# Tuning an antibody against a Sphingomonas toxin

The starting design is an antibody Fv whose heavy and light chains sit mostly against loops and strands of a RelE/ParE family toxin from a Sphingomonas type II toxin-antitoxin system. All structures and binding effects here are computed predictions, not measurements.

Target: MHTVIETNAYLRAAKLAGVDDDERSAIVDLIAENPEAGDIMPGCGGARKLRVAREGGGKSGGYRVVTYFAGEAFPVFLLTVFPKNVKTNLTKDEQNTFAGACKRLTDGLGGR

Starting design: VH: EVQLVESGGDLVKPGGSLRLSCVASGFKISQGDMSWVRQIPEKRLEWVATIIVIDNKKYYVDAVKGRFTISRDNAKNTLYLQMNSLRAEDTAIYYCTREDSDSDALLYWGQGTLVTVSS VL: EIVMTQTHKFMSTSVGDRVNITCKASQDVGDDLAWYQQKPGQAPKLLIYWADHLETGVPSRFSGSGSGTDFTFTISSLEPEDVAVYYCQQDEDDDTFGGGTKLEIK

Predicted complex (target, then binder):
Amino acid sequence: MHTVIETNAYLRAAKLAGVDDDERSAIVDLIAENPEAGDIMPGCGGARKLRVAREGGGKSGGYRVVTYFAGEAFPVFLLTVFPKNVKTNLTKDEQNTFAGACKRLTDGLGGR
Amino acid sequence: EVQLVESGGDLVKPGGSLRLSCVASGFKISQGDMSWVRQIPEKRLEWVATIIVIDNKKYYVDAVKGRFTISRDNAKNTLYLQMNSLRAEDTAIYYCTREDSDSDALLYWGQGTLVTVSS
Amino acid sequence: EIVMTQTHKFMSTSVGDRVNITCKASQDVGDDLAWYQQKPGQAPKLLIYWADHLETGVPSRFSGSGSGTDFTFTISSLEPEDVAVYYCQQDEDDDTFGGGTKLEIK
Repeated sequence: MHTVIETNAYLRAAKLAGVDDDERSAIVDLIAENPEAGDIMPGCGGARKLRVAREGGGKSGGYRVVTYFAGEAFPVFLLTVFPKNVKTNLTKDEQNTFAGACKRLTDGLGGR
Repeated sequence: EVQLVESGGDLVKPGGSLRLSCVASGFKISQGDMSWVRQIPEKRLEWVATIIVIDNKKYYVDAVKGRFTISRDNAKNTLYLQMNSLRAEDTAIYYCTREDSDSDALLYWGQGTLVTVSS
Repeated sequence: EIVMTQTHKFMSTSVGDRVNITCKASQDVGDDLAWYQQKPGQAPKLLIYWADHLETGVPSRFSGSGSGTDFTFTISSLEPEDVAVYYCQQDEDDDTFGGGTKLEIK
């Protein structure tokens, strides 16, 4: 199991998406067991996006969680979350925002 | 380069069993949701089963529940479909697919493997 | 189950003409709709996702529009290599596909 860090941005996004405390805890546990799940988001500095099912939902429902995992020596960071029905194409500015966040997380850990 | 290669399709009698395999290359099947989609000869596409990468939850179309089992072996980078109690209406080309998280659509498809269920 | 209906099973159109293929959902699917192209002997190929987003590498003559229950796939100027069957697919609930529209050249 890997250490998972819920960033402040993730916690704010979880409140907006209606993710309750039990769902937050379940998401942390699932990602801790598979930190490389999801697809690398192009232009986002190595962030991944993955589907997390919601209790009582079908195959297609649930949340989309954005994570960052720099490697086995680092924790997995939860960057944001949104429900399926809130889909956005990332602009280049949004991609650069994620890339900058991922770089700051890696630099902060590697600067020791 | 991403590739999905299916195998195991055959001619079987009703009530028989087959195991389909799908070997992935260019990505790890532990990273994305994987599905089987079948195409009835001539036209229709039908989603059959999905395995969710993060929690291994499995979903099936009603017509195959209790008869088909989707599974994967991450070490072999291989997706499986165990098909039991086969029926004539299961005759189709079976495709292995992977959902892409950017598009939320079935971006990667194999070439398909033909299953024929006939007396 | 969400039923996806493509009213026209066949369409015959001239090279260079605009082609519109329609798809109707039995209930609101928002923008959770994809379009696939399938040529003989090949697997389906994703062209459009989220109703109107073009997949990487797909020519700009292809486009999609619509939301809710009524969707349209458009080829702005038909080319000979566009002869294929086109399928819509919703992803709001367990995936379902339209019956397909076969596009032919006159």

Numbering is sequential along each chain. Heavy I54, in CDR-H2, rests on a hydrophobic patch of target L30, I31 and L50. Much of the remaining interface is charged: heavy D33, E99 and D104 pair with target R51 or R64, light D32, D91 and D95 with target K59 or K84, and heavy R98 with target D39.

## Heavy I54L / light D95R

This mutant is predicted to be damaging. Heavy L54 stays on the patch, trading target I31 for A37. Light R95 loses the salt bridge to target K59, which also parts from heavy W47, T50 and Y59. Repulsion between arginine and lysine is a plausible cause, although the leucine may contribute. The start remains the incumbent, the best design so far.

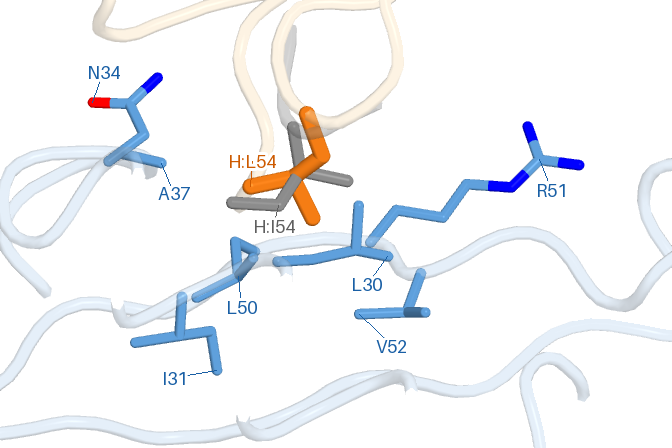
Heavy I54L near target L30, I31, A37 and L50, with the old side chain gray, the new one orange and target residues blue. The close-ups each come from a single predicted structure, whose polar contacts are dashed; the discussion ignores those that don't recur across predictions.

## Heavy D104E / light E92Y

The predicted effect is positive, and this mutant becomes the incumbent. In CDR-H3, heavy D104 pairs only with target R64, whereas E104 also bridges to K49 and K84. The extra methylene probably carries the charge further into this basic cluster. Light Y92 turns a glancing contact with target S60 into a backbone hydrogen bond, so either substitution could be helping.

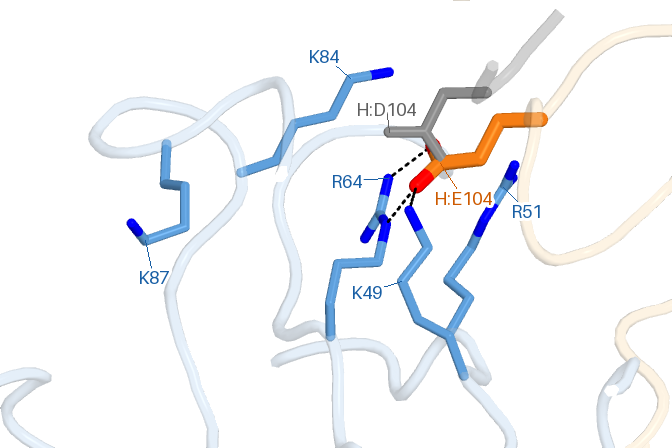
Heavy D104E among target K49, R64 and K84.

## Heavy I54F / light D31K

These substitutions are predicted to be tolerated, with no gain, and the incumbent stays. The larger heavy F54 leaves target I31 and L50 for A26, I27 and A53, perhaps an even exchange of hydrophobic surface. Light K31 gives up only a faint contact with target T88.

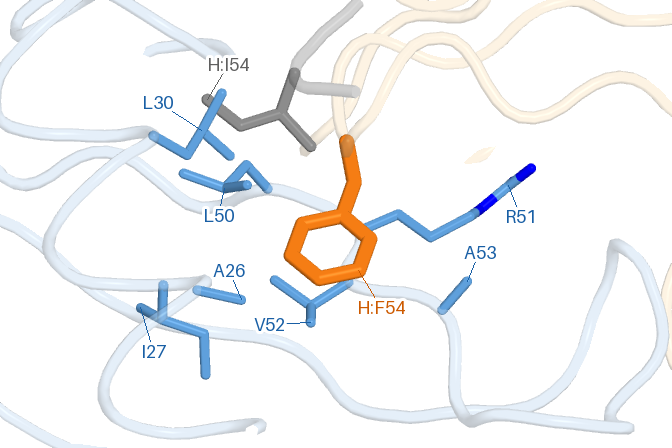
Heavy I54F beside target A26, I27, L30 and A53.

## Heavy Q31N / light D91S

Predicted binding hardly changes, so neither substitution is kept. Heavy N31 preserves the hydrogen bond to target G38, which runs between backbones. Light S91 keeps a backbone hydrogen bond to target K84 but drops the one to S60, along with salt bridges to K59 and K84. Gains elsewhere, including a hydrogen bond from heavy D55 to target A53, may compensate.

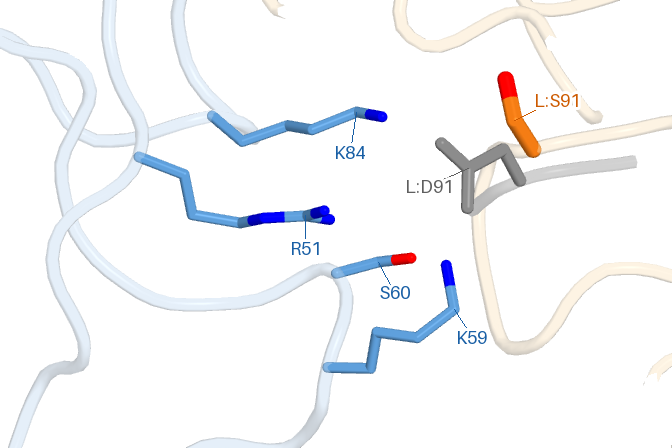
Light D91S near target K59, S60 and K84.

## Heavy D100W / light D94Q

The predicted effect is neutral, leaving the incumbent in place. Heavy W100 lies against target D39, removing a close approach of like charges, and light Q94 gains a backbone hydrogen bond to target S60. Both look helpful, so the contacts do not explain the lack of progress.

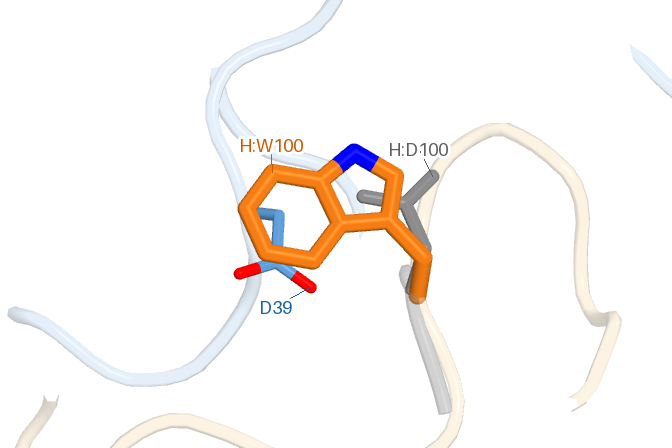
Heavy D100W beside target D39.

## Light D31E/D95S

This pair is predicted to be tolerated but no better, and is set aside. Light E31 no longer grazes target T88, and light S95 forfeits the salt bridge to target K59. That bridge therefore seems dispensable: if light D95R did harm earlier, the added positive charge or bulk is the likelier reason.

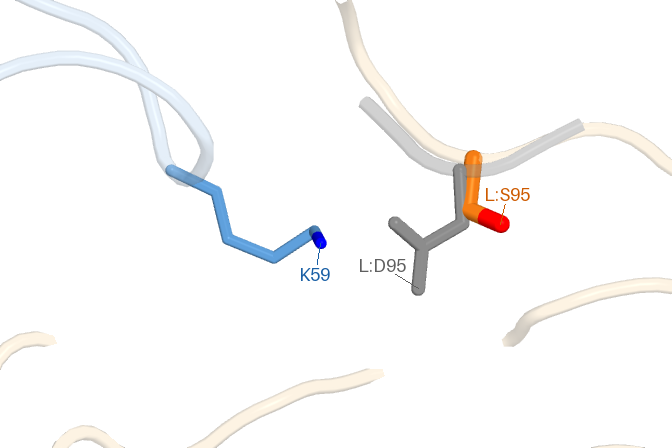
Light D95S beside target K59.

## Heavy G32H/S101A

This mutant is predicted to be advantageous and takes over as incumbent. In CDR-H1, heavy H32 hydrogen-bonds to target D39, where glycine offers no lasting contact. Heavy A101 loses the serine hydroxyl's bonds to that aspartate but keeps its backbone bond and packing. Histidine may replace serine as the polar partner, though their contributions cannot be separated.

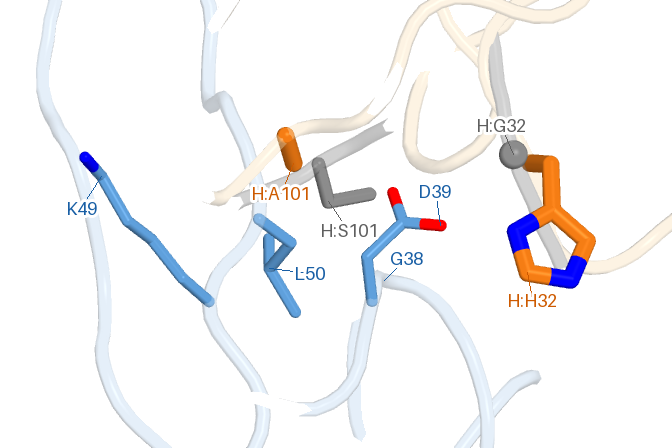
Heavy G32H/S101A around target G38 and D39.

## Heavy D100E / light H53Q

Here the predicted effect is negative, and the incumbent holds. Heavy E100 keeps a like charge near target D39 while losing the packing against it. Light Q53 sheds a marginal contact with target N89, and heavy D102 loses its backbone hydrogen bond to target K49. The longer acid may unsettle CDR-H3 without relieving the repulsion.

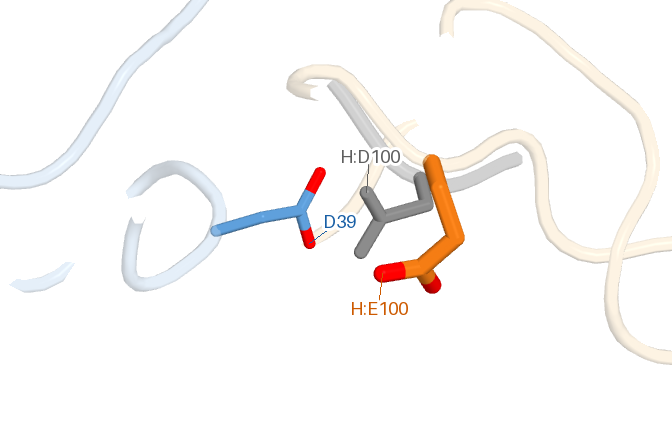
Heavy D100E beside target D39.

## Heavy Q31T / light D94W

The combination is predicted to be severely damaging and is dropped. Heavy T31 touches target A37 but loses the backbone bond to G38, and heavy S30 loses its bond to target N34. Threonine branches close to the backbone and may distort the loop. Light W94, meanwhile, presses against target K59, which aspartate only brushes, and heavy W47 and T50 lose that lysine. Either disturbance could be responsible.

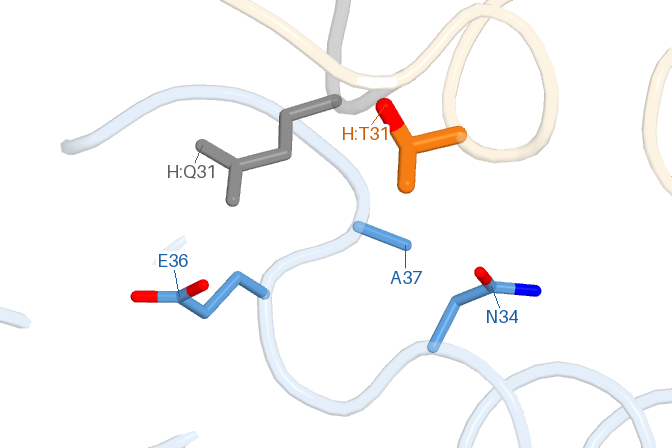
Heavy Q31T near target N34, E36 and A37.

## Heavy Q31N/H32M

The predicted effect is strongly negative, so the incumbent stands. Heavy N31 retains glutamine's contacts, but heavy M32 replaces the hydrogen bond to target D39 with packing against G38 and D39. Since heavy Q31N appears in a tolerated mutant, suspicion falls on methionine, which cannot donate a hydrogen bond to the carboxylate.

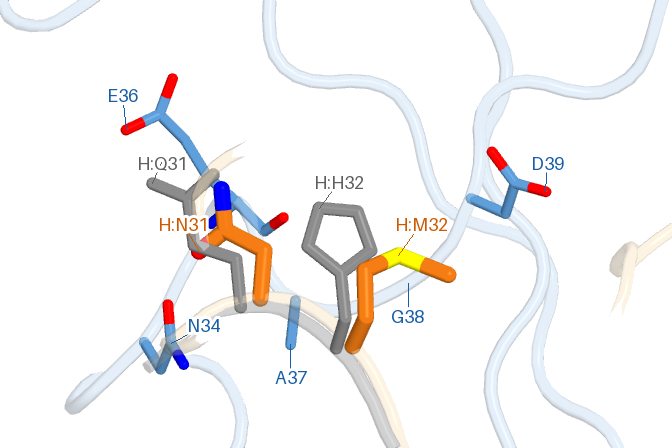
Heavy Q31N/H32M near target E36, G38 and D39.

## Heavy I52F / light D91S

These substitutions are predicted to be advantageous, and both enter the incumbent. Heavy I52 touches only target R51, while F52 also reaches A53 and K59. An aromatic face suits the long, cationic side chains of arginine and lysine. Light S91 again surrenders its salt bridges and its bonds to target S60. Its earlier neutral showing points to phenylalanine as the source of the gain, without isolating it.

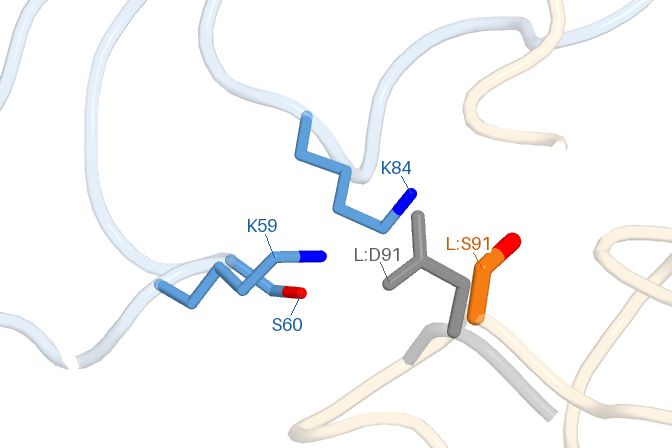
Light D91S among target K59, S60 and K84.

## Heavy Q31N/V53A

The prediction is essentially unchanged, and the incumbent is retained. The smaller heavy A53 loses contact with target A37, while heavy N31 picks it up and keeps the backbone bond to target G38. One change may offset the other.

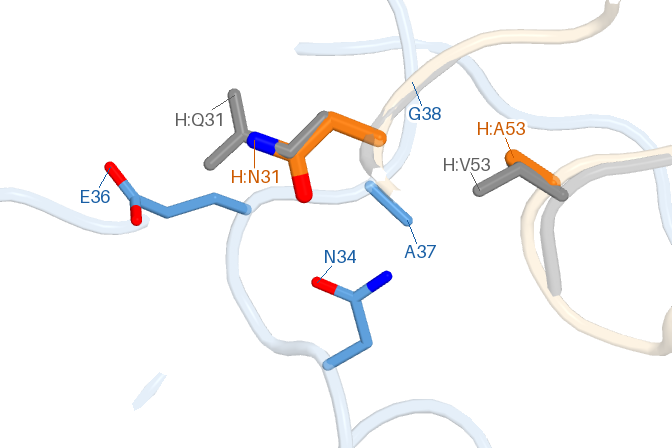
Heavy Q31N/V53A near target E36, A37 and G38.

## Heavy I54F/E104W

A large negative effect is predicted, and neither substitution is carried forward. Heavy F54 shifts across the hydrophobic patch just as in its earlier, tolerated mutant. Heavy W104 lies against target R51, S60 and R64 but cannot make glutamate's salt bridges, now to R51, R64 and K84. Losing the acid in this basic cluster is the likelier cause.

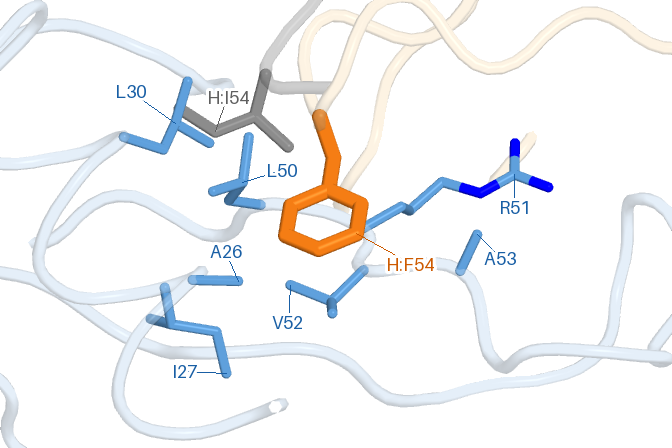
Heavy I54F against target A26, I27, L30 and V52.

## Heavy A101F / light D93E

This mutant is predicted to be highly damaging and is discarded. Heavy F101 keeps alanine's hold on target D39 and adds M41, P42 and K49, while light E93 gains a backbone hydrogen bond to target S60. However, heavy E99, D100 and D102 all lose packing contacts. The ring may crowd its own loop, so added contacts need not mean a better fit.

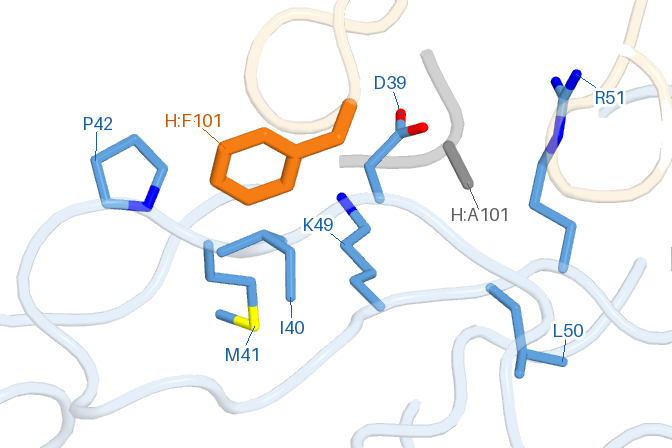
Heavy A101F among target D39, M41, P42 and K49.

## Heavy D100I/A101P

The predicted effect is sharply negative, and the incumbent remains. Heavy I100 only skims target D39. Heavy P101 finds target L50, R51 and R64 but loses the backbone hydrogen bond to D39, consistent with proline having no amide hydrogen. Heavy R98 also loses its salt bridge there, suggesting that the pair disrupts the network around this aspartate.

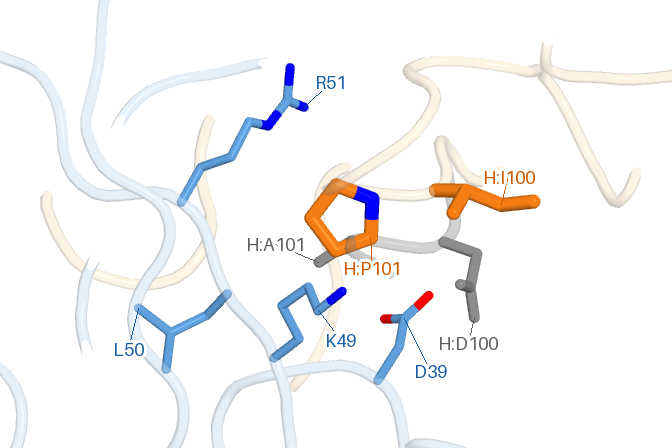
Heavy D100I/A101P near target D39, L50 and R51.

## The final design and what the target wants

The best design carries heavy G32H/I52F/S101A/D104E and light D91S/E92Y. It is predicted to bind far better than the start, with a confidently modelled interface.

Final design: VH: EVQLVESGGDLVKPGGSLRLSCVASGFKISQHDMSWVRQIPEKRLEWVATIFVIDNKKYYVDAVKGRFTISRDNAKNTLYLQMNSLRAEDTAIYYCTREDADSEALLYWGQGTLVTVSS VL: EIVMTQTHKFMSTSVGDRVNITCKASQDVGDDLAWYQQKPGQAPKLLIYWADHLETGVPSRFSGSGSGTDFTFTISSLEPEDVAVYYCQQSYDDDTFGGGTKLEIK

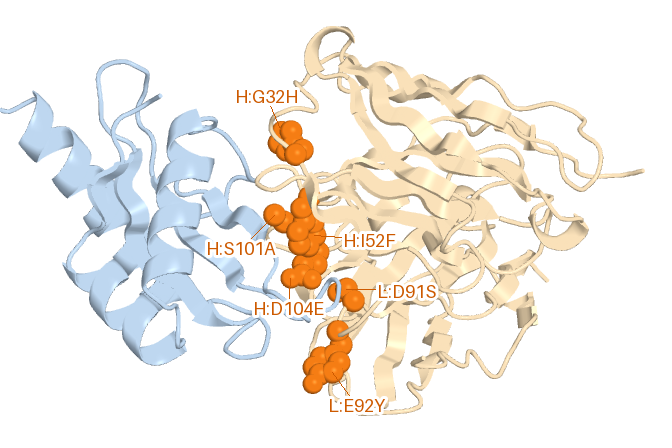
The final complex, with the target pale blue, the binder pale orange and side chains that differ from the start as orange spheres.

Because substitutions come in pairs, preferences at single positions are inferences. The predictions favor acids facing target R51, R64 and K84, especially glutamate at heavy 104, alongside the unchanged heavy D33, heavy E99 and light D32. Around target D39, they favor a hydrogen-bonding histidine at heavy 32, the salt bridge from heavy R98 and a small residue at heavy 101. In CDR-H2, they favor an aromatic at heavy 52 and a hydrophobic residue at heavy 54. Backbone bonds from heavy 31 to target G38 and from light Y92 to target S60 round out the interface, while light 91 and 95 can each do without an acid.

The predictions argue against threonine at heavy 31, methionine at heavy 32, phenylalanine or proline at heavy 101, and tryptophan at heavy 104. Less certainly, they disfavor glutamate at heavy 100, and bulk or positive charge at light 94 and 95 beside target K59.